Nanobody mutants against a bacterial ABM domain-containing protein

The target is an ABM domain-containing protein from bacteria, and the binder is a nanobody; residues are numbered sequentially along each chain.

Target sequence: MIVVVSQAWTKPGEEHAAAYVALSAEFGACFRDHPGYRGRRLVRGVEDRTHFTHLRYFDSVADYEECTQHPDYQDHLVAMYEHLQPYESYPREFLEVVLDEEGYQG

Starting nanobody: QVQLQESGGGLVQAGGSLRLSCAASGNTVDDWFVGWYRQAPGKEREFVAGILNGRTSYADSVKGRFTISRDNAKNTVYLQMNSLKPEDTAVYYCAAAEPDSFDLYWGQGTQVTVSS

Modelled complex:
């Protein structure tokens, strides 16, 4: 199982952060039927409220590539750019999960 | 590495039109996001328009006046700017990102000056 980690910074203001989250939720539906998709987390900086990290889990890089080439997935990406601000370069990371434990269950 | 070269900037009177071109080299950008950003003196760089495949997005300030388009055979993206206003005066930058990335490659910029 791999995780794809990507970064985004929204423009200041809750309207941009909310729009980014909503668009991310909409495009996530494009992945749900793919047999190699394992889920995702979109997390927000506690201190920098414009900073978002997206963790997406797949069985393989090939499964990830199939998902991102899907036409419906791409429809939402273009809309996100008007809510984002340019930031320093943070390339996507492709990482292998080497320890997978259940977290705290509160 | 992809390289982006803007052209088509210049001086134009208010109400006029210009077409900017962003020629990509070093990689095809057919399935990449390509967008236009602008920076006026003393201001931050702002999104103007973007295209990803057949989908487009525009800043509110340019909707109905600007049109982004793509010619994949020439590996080039265009910004048609109509009904130009003095407020559109800025350096215009082309930017591109690989699929599923928000990490932008930038061009050098082209000056657009709209005189009243």
């Amino acid at each position: 199982m791999i995780v794809v980690v990507s970064q985004a910074w929204t423009k200041p203001g809750e309207e941009h952060a909310a729009a980014y989250v909503a668009l991310s939720a909409e495009f996530g539906a494009c992945f749900r039927d793919h047999p190699g998709y394992r889920g995702r987390r979109l997390v927000r900086g506690v201190e920098d409220r414009t900073h978002f990290t997206h963790l997406r889990y797949f069985d393989s890089v090939a499964d990830y590539e199939e998902c991102t080439q899907h036409p419906d997935y791409q429809d939402h990406l273009v809309a996100m750019y008007e809510h984002l601000q340019p930031y320093e370069s943070y390339p996507r990371e492709f990482l292998e999960v080497v320890l997978d434990e259940e977290g705290y269950q509160g | 590495q992809v390289q982006l070269q803007e052209s088509g900037g210049g001086l134009v009177q208010a109400g006029g039109s210009l077409r900017l071109s962003c020629a990509a080299s070093g990689n095809t950008v057919d399935d990449w996001f390509v967008g236009w950003y602008r920076q006026a003196p003393g201001k931050e760089r702002e999104f103007v328009a973007g295209i990803l495949n057949g989908r487009t997005s525009y800043a509110d300030s340019v909707k109905g006046r600007f049109t982004i388009s793509r010619d994949n055979a020439k590996n080039t993206v265009y910004l048609q700017m109509n009904s130009l206003k003095p407020e559109d005066t800025a350096v215009y930058y082309c930017a591109a990102a690989e699929p599923d990335s928000f990490d932008l490659y930038w061009g050098q910029g082209t000056q657009v000056t709209v005189s009243s």

All structures and outcomes here are computed, not measured: each verdict rests on how a structure prediction model scores the interface, and no assay has tested any of it.

Problem: The starting design is the current lead. Its D103, in CDR3, hydrogen-bonds to the target's S89 and rests against it. Classify the effect of D103K on predicted binding to the target as increased, decreased or unchanged.

Solution: Decreased, by prediction. K103 only grazes S89, and the hydrogen bond is gone. Elsewhere the binder's S57 loses its hydrogen bond to the target's E82, and D100 loses its salt bridge with R56. The reversed charge at 103 probably suits this spot poorly. The starting design stays the lead.

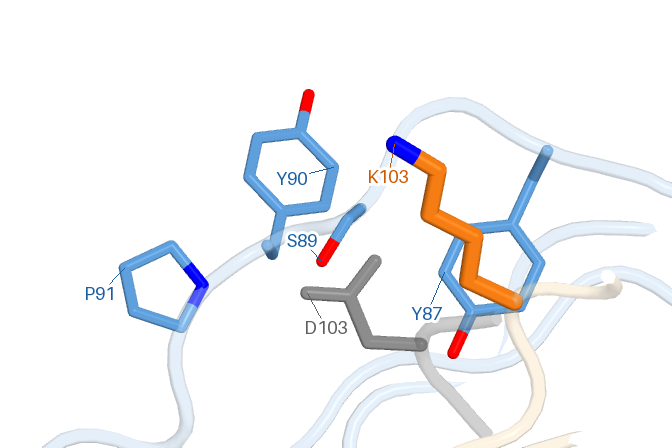
Close-up of D103K, with the old side chain gray, the new one orange and the target's Y87, S89, Y90 and P91 in blue. The close-ups each come from a single predicted structure, whose polar contacts are dashed; the text counts only contacts that most of the models share.

Problem: Three CDR2 replacements arrive together: G50I/R55L/T56D. In the current lead, R55 forms a salt bridge with the target's D75, while G50 and T56 sit at the edge of V78. Real talk, is G50I/R55L/T56D bad news for predicted binding?

Solution: Yes, predicted binding suffers badly. The model finds no dependable placement for this mutant, so there are no new contacts to read. One plausible factor is that leucine offers D75 neither a charge nor a hydrogen bond, but the three replacements can't be separated. The lead is unchanged.

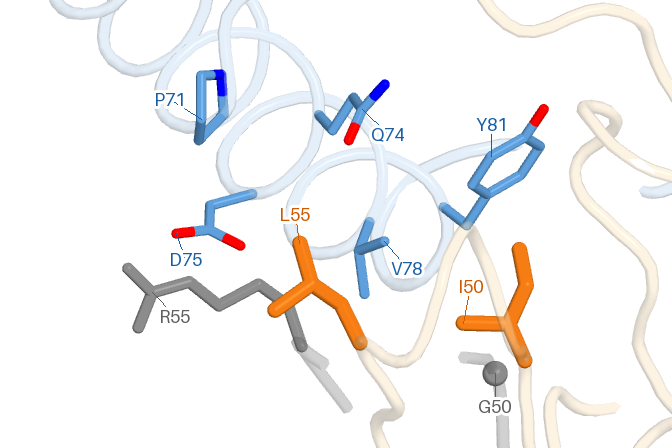
Close-up of R55L and G50I, with the target's P71, Q74, D75, V78 and Y81 drawn.

Problem: Position 103 in CDR3 comes up again, this time with arginine in place of aspartate. Would swapping the current lead for the D103R mutant improve the predicted hit against the target?

Solution: No, it's a large predicted setback. R103 still lies against the target's S89 but no longer hydrogen-bonds to it. The binder's S57 loses its bond to E82, and both P99 and S101 lose contacts with R92. L104 gains contact with P86, which doesn't make up for this. As with lysine, a positive charge here seems unwelcome. The starting design remains the lead.

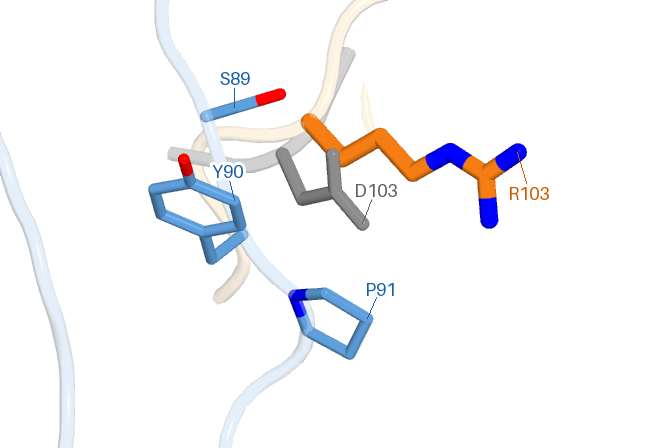
Close-up of D103R, with the target's S89, Y90 and P91 drawn.

Problem: The next mutant, S57H/A59V/S101D, changes two CDR2 positions and one in CDR3. S57 touches the target's V78 and hydrogen-bonds to E82, A59 has no lasting contact, and S101 lies against R92 while its backbone bonds to Y81. Is predicted complex formation with the target favoured or disfavoured by these replacements?

Solution: Favoured, according to the model. H57 keeps the bond to E82 and reaches A79 as well as V78. V59 now rests against E82. D101 keeps the contacts of S101, and its negative charge probably suits the neighbouring R92. The binder's R55, itself unchanged, also gains contact with P71 and Q74. Which replacement matters most is unknown. This mutant becomes the current lead.

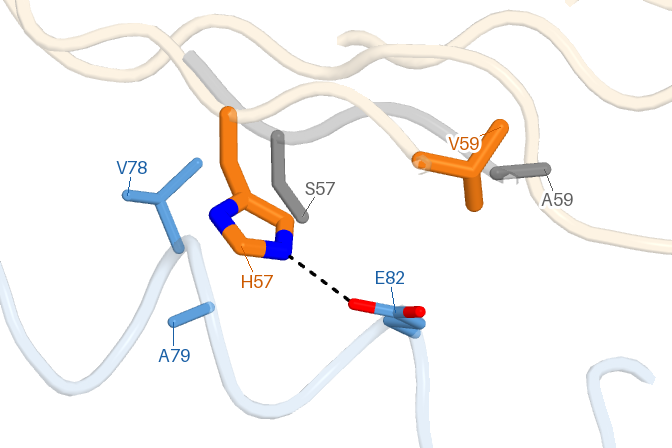
Close-up of S57H and A59V, with the target's V78, A79 and E82 drawn.

Problem: D100, in CDR3, is the busiest polar residue of the current lead. It forms a salt bridge with the target's R56, hydrogen-bonds to Y64 and Y73, and lies against T68. Is the D100G mutant worse at binding, by prediction, than the current lead?

Solution: Yes, worse. G100 keeps only the backbone hydrogen bond to R92, and everything the side chain did is lost. The likely reason is simple: glycine has no side chain with which to answer R56 or the two tyrosines. The lead stands.

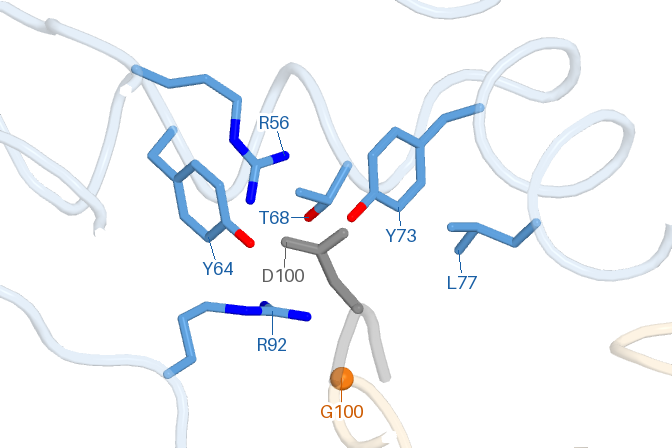
Close-up of D100G, with the target's R56, Y64, T68, Y73, L77 and R92 drawn.

Problem: D100L/F102S alters two CDR3 neighbours. F102 is the current lead's main greasy anchor, lying against the target's A8, Y20, L77, M80, Y81 and L84. When comparing with the current lead, could you kindly say whether this mutant has improved predicted binding?

Solution: No, predicted binding has declined. L100 touches T68 and keeps its backbone bond to R92, but the salt bridge and tyrosine bonds vanish. S102 merely brushes Y90. A small polar serine probably can't replace phenylalanine among greasy residues, though the two losses come together and can't be weighed apart. The mutant is dropped.

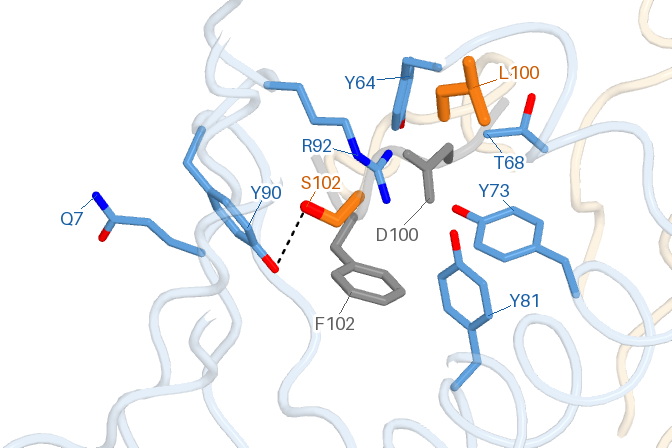
Close-up of F102S and D100L, with the target's Q7, Y64, T68, Y73, Y81, Y90 and R92 drawn.

Problem: F33L/D101L/L104N touches CDR1 and two places in CDR3. In the current lead, F33 lies against the target's V78 and Y81, D101 against R92, and L104 against P86. Classify the effect on predicted binding as increased, decreased or unchanged.

Solution: Decreased, and by a wide margin in the prediction. L33 actually adds contact with L77. L101, however, loses the backbone bond to Y81, and N104 leaves P86 for slight contact with Y81 and Y87. Losing the acid beside R92 may contribute, but no single replacement can be blamed. The lead is kept.

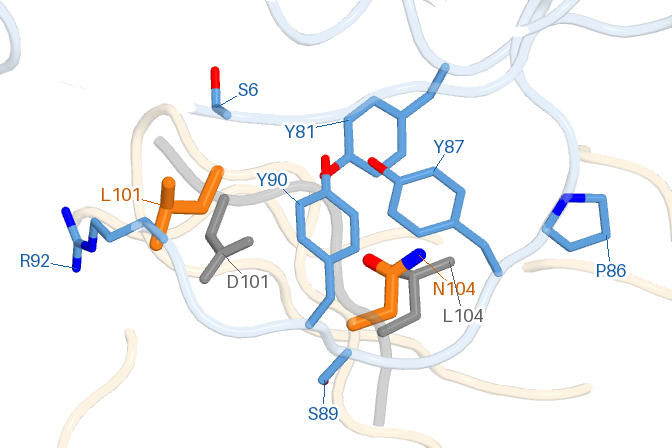
Close-up of D101L and L104N, with the target's S6, Y81, P86, Y87, S89, Y90 and R92 drawn.

Problem: In the current lead, D103 has shifted and now rests against the target's Y90 and P91. Real talk, is trimming it to alanine, D103A, bad news for predicted binding?

Solution: No, it's neutral news: the model ranks the two about level. A103 settles against S89 instead, and the binder's R55 loses its contacts with P71 and Q74. The aspartate's charge therefore seems dispensable here, even though positive replacements look harmful. A tie doesn't displace the lead, so D103 stays.

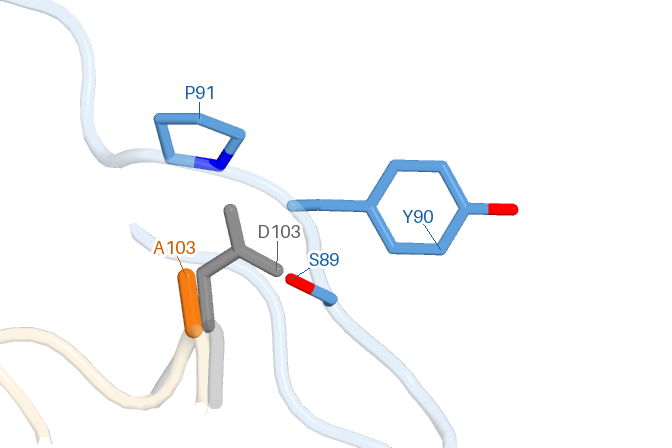
Close-up of D103A, with the target's S89, Y90 and P91 drawn.

Problem: E98 stands at the start of the CDR3 contact stretch, close to the target's R92 but with only marginal contact in the current lead. Would swapping the lead for the E98N mutant improve the predicted hit?

Solution: No, it's a predicted setback. N98 has no lasting contact with the target. The binder's R55 also loses P71, and F102 loses A8. Asparagine is polar but uncharged, so the likely cost is the negative charge facing R92. E98 is retained.

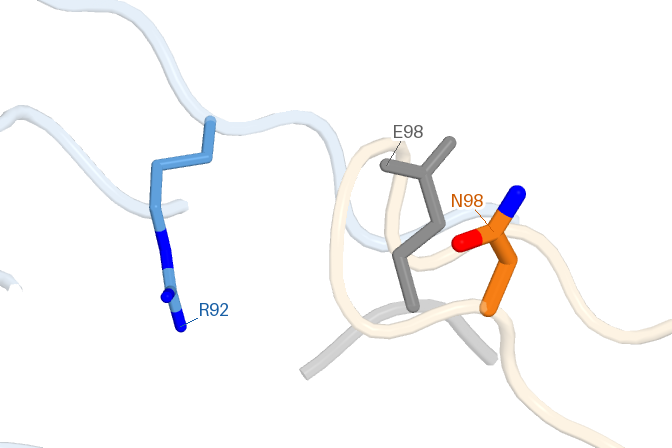
Close-up of E98N, with the target's R92 drawn.

Problem: F33L/D101L/D103N combines a CDR1 replacement with two in CDR3. Is predicted complex formation with the target favoured or disfavoured by it?

Solution: Disfavoured. L33 again gains L77 while keeping V78 and Y81. L101 loses all lasting contact with the target, and N103 only skims E88 and S89. D100, though unchanged, loses its salt bridge with R56 and its contacts with Y64. The loss of charge at 101 is a reasonable suspect, but the replacements act together. The lead holds.

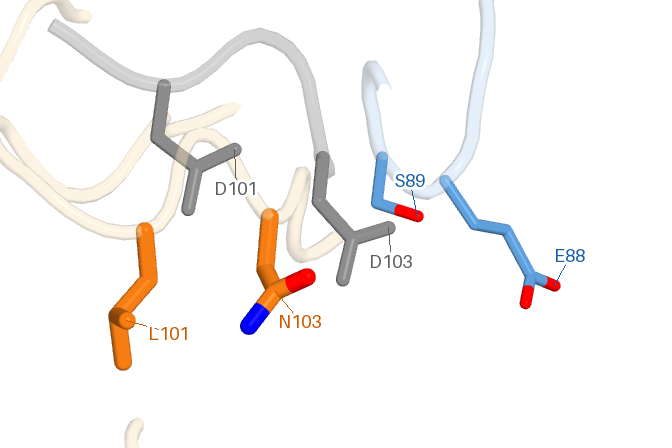
Close-up of D101L and D103N, the old binder laid onto the new pose, with the target's E88 and S89 drawn.

Problem: F33S/E98L puts a small polar residue where CDR1 meets the target's V78 and Y81, and a greasy one where CDR3 faces R92. Is this mutant worse at binding, by prediction, than the current lead?

Solution: Yes, far worse. The model can't place the mutant reliably, so its contacts explain nothing directly. Both replacements look mismatched to their surroundings: serine gives little greasy surface, and leucine brings no charge to R92. Their shares can't be told apart. The lead is unchanged.

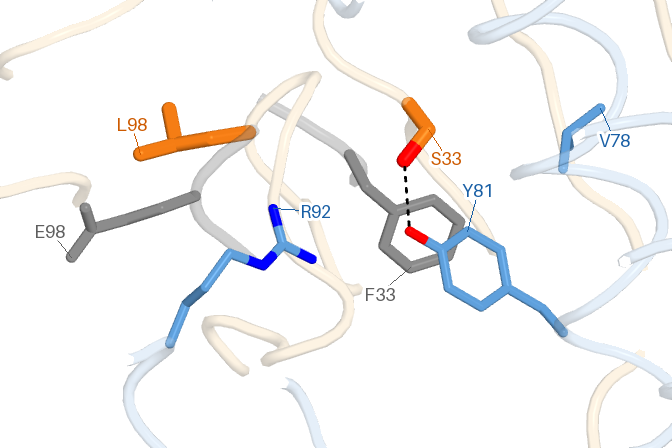
Close-up of F33S and E98L, with the target's V78, Y81 and R92 drawn.

Problem: R55T/D100F/D101Y removes three charges, one in CDR2 and two in CDR3. When comparing with the current lead, could you kindly say whether this mutant has improved predicted binding?

Solution: No, predicted binding has declined. T55 hydrogen-bonds to the target's D75 but gives up the salt bridge and the contacts with P71 and Q74. F100 keeps only T68, and Y101 has no lasting contact. F102 loses A8 and Y20. Aromatic rings probably can't do the work of the acids near R56 and R92, though the effects are pooled. The mutant isn't carried forward.

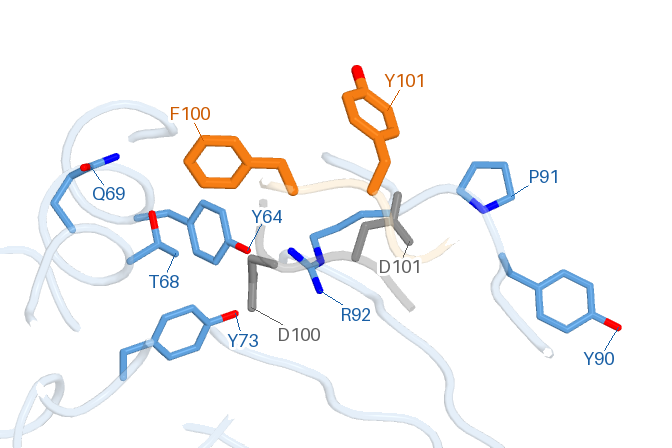
Close-up of D100F and D101Y, with the target's Y64, T68, Q69, Y73, Y90, P91 and R92 drawn.

Problem: P99, in CDR3, contributes one thing to the current lead: a backbone hydrogen bond to the target's R92. Classify the effect of P99I on predicted binding as increased, decreased or unchanged.

Solution: Increased, by prediction. I99 keeps the backbone bond and adds side-chain contact with T68 and Q74. F102 gives up Y20 and M80 in exchange. The gain probably comes from the extra greasy surface isoleucine presents, and since this is a lone replacement, the credit is its own. The P99I mutant becomes the current lead.

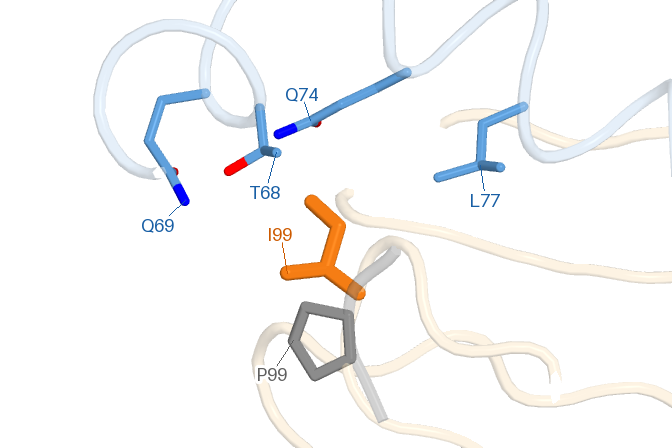
Close-up of P99I, with the target's T68, Q69, Q74 and L77 drawn.

Problem: In the new lead, the side chain of D101 hydrogen-bonds to the backbone of the target's R92, while its own backbone bonds to Y81. Real talk, is D101W bad news for predicted binding?

Solution: Yes, predicted binding suffers. W101 keeps the backbone bond to Y81 and still lies against R92, but its side chain no longer bonds there. I99 loses its backbone bond to R92, and D100 loses contact with Y64, though it gains a salt bridge with R92. A bulky, uncharged ring is probably a poor stand-in for an acid beside an arginine. D101 stays in the lead.

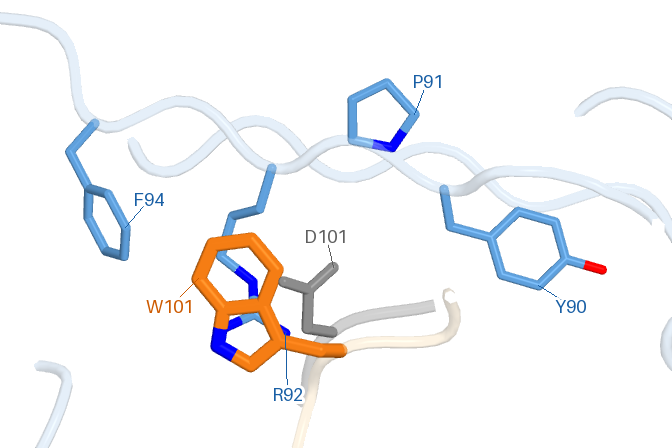
Close-up of D101W, with the target's Y90, P91, R92 and F94 drawn.

Problem: R55S/D103A shortens one side chain in CDR2 and one in CDR3. In the current lead, R55 has a salt bridge with the target's D75 and bonds to P71 and Q74, and D103 bonds to S89 and touches P91. Would swapping the lead for this mutant improve the predicted hit?

Solution: Yes, a predicted improvement. S55 gives up the salt bridge, P71 and Q74, yet hydrogen-bonds to both the side chain and the backbone of D75. A103 keeps P91. The contact list is shorter, so it doesn't really explain the gain. D103A alone was neutral in an earlier lead, which hints at R55S without proving it. This mutant becomes the current lead.

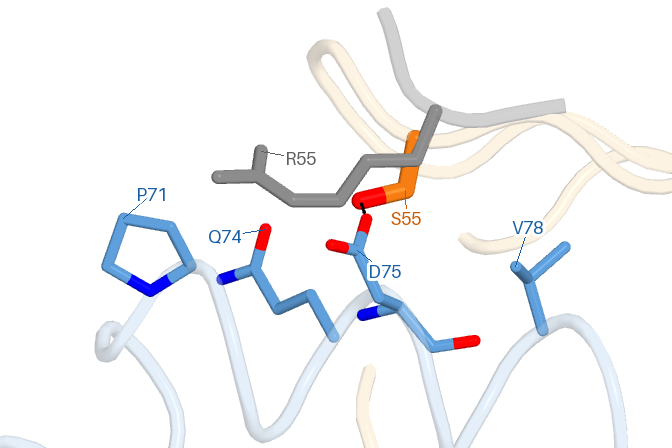
Close-up of R55S, with the target's P71, Q74, D75 and V78 drawn.

Problem: S55K/I99Y/L104F enlarges three side chains, one in CDR2 and two in CDR3. Is predicted complex formation with the target favoured or disfavoured by it?

Solution: Disfavoured. K55 loses its bonds to D75 and just grazes Q74 and V78. Y99 trades T68, Q74 and the backbone bond to R92 for contact with Y73. F104 gains Y81. Nearby, N53 loses its hydrogen bond to Q74, and D100 ends up close to D75, where like charges should repel. The blame can't be divided, and the lead remains.

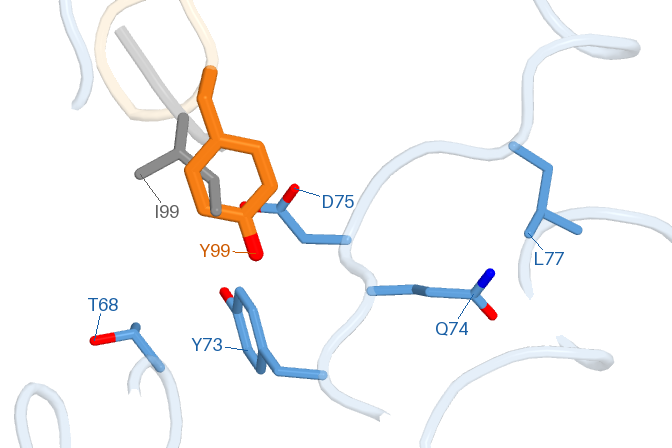
Close-up of I99Y, with the target's T68, Y73, Q74, D75 and L77 drawn.

Problem: T56S/Y58W/D101L makes two changes at the fringe of CDR2, near the target's V78 and E82, and one in CDR3 beside R92. Is this mutant worse at binding, by prediction, than the current lead?

Solution: Yes, worse. S56 and W58 touch the target as slightly as their predecessors did. L101 keeps its backbone bond to Y81 but loses the side-chain bond to R92. D100 loses T68, and A103 loses P91. The contacts point towards D101L, whose greasy side chain can't replace the acid's bond, but this isn't isolated. The lead stands.

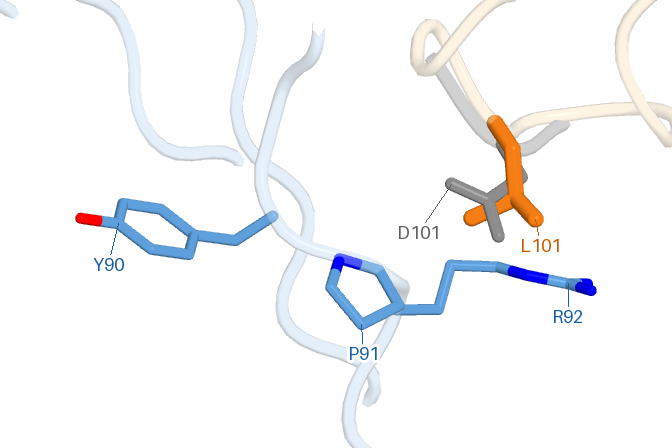
Close-up of D101L, with the target's Y90, P91 and R92 drawn.

Problem: F33N/I99T/D100Q replaces a CDR1 aromatic and two CDR3 contact residues with uncharged polar ones. When comparing with the current lead, could you kindly say whether this mutant has improved predicted binding?

Solution: No, predicted binding has declined sharply. The model gives no trustworthy placement, so no contacts can be compared. Asparagine and threonine offer less greasy surface than phenylalanine and isoleucine, and glutamine lacks the charge that meets R56. Any of these could contribute. The lead is not replaced.

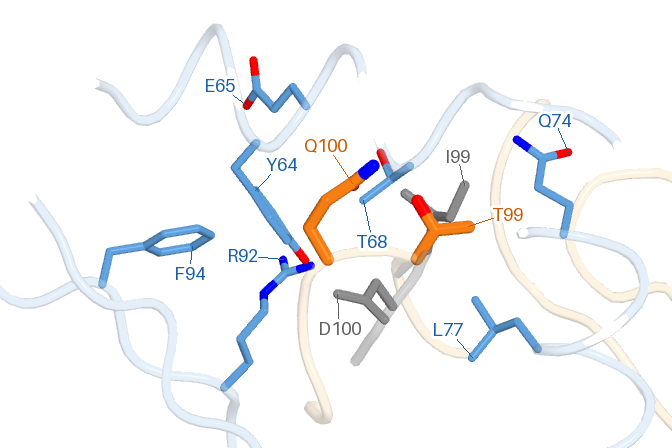
Close-up of D100Q and I99T, the mutant laid onto the earlier design's pose, with the target's Y64, E65, T68, Q74, L77, R92 and F94 drawn.

The overall best is therefore the R55S/D103A mutant, which also carries S57H/A59V/S101D and P99I. Its predicted binding is far better than that of the starting design.

Final nanobody: QVQLQESGGGLVQAGGSLRLSCAASGNTVDDWFVGWYRQAPGKEREFVAGILNGSTHYVDSVKGRFTISRDNAKNTVYLQMNSLKPEDTAVYYCAAAEIDDFALYWGQGTQVTVSS

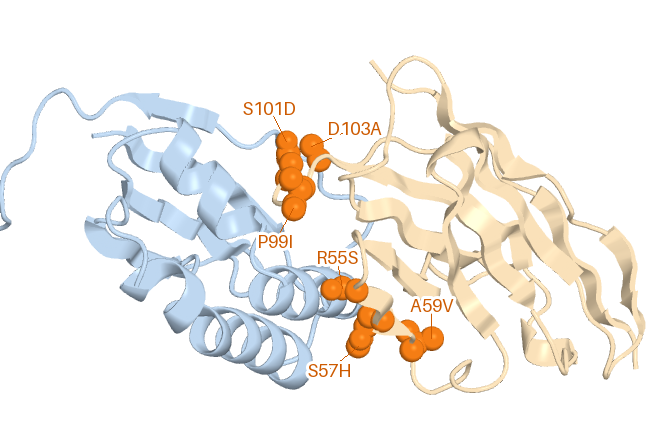
The whole final complex, with the target pale blue, the binder pale orange and the side chains that differ from the start shown as orange spheres.

Problem: What does this target want from a binder?

Solution: The predictions favor acids in CDR3. D100 meets the target's R56, Y64 and Y73, and every replacement tried there ranks worse, including glycine alone. D101 and E98 sit by R92, and losing either acid is unfavorable, most clearly in the single replacements D101W and E98N. Position 99 favors isoleucine over proline; tyrosine and threonine fare worse, but only in company. Greasy aromatics appear to suit F33, against V78 and Y81, and F102, against A8, L77, Y81 and L84, though neither is tested alone. In CDR2, a small hydrogen-bonding serine at 55 looks good beside D75, and H57 and V59 fit around V78, A79 and E82, with credit shared among the replacements made alongside them. At 103, avoid lysine and arginine; alanine is tolerated.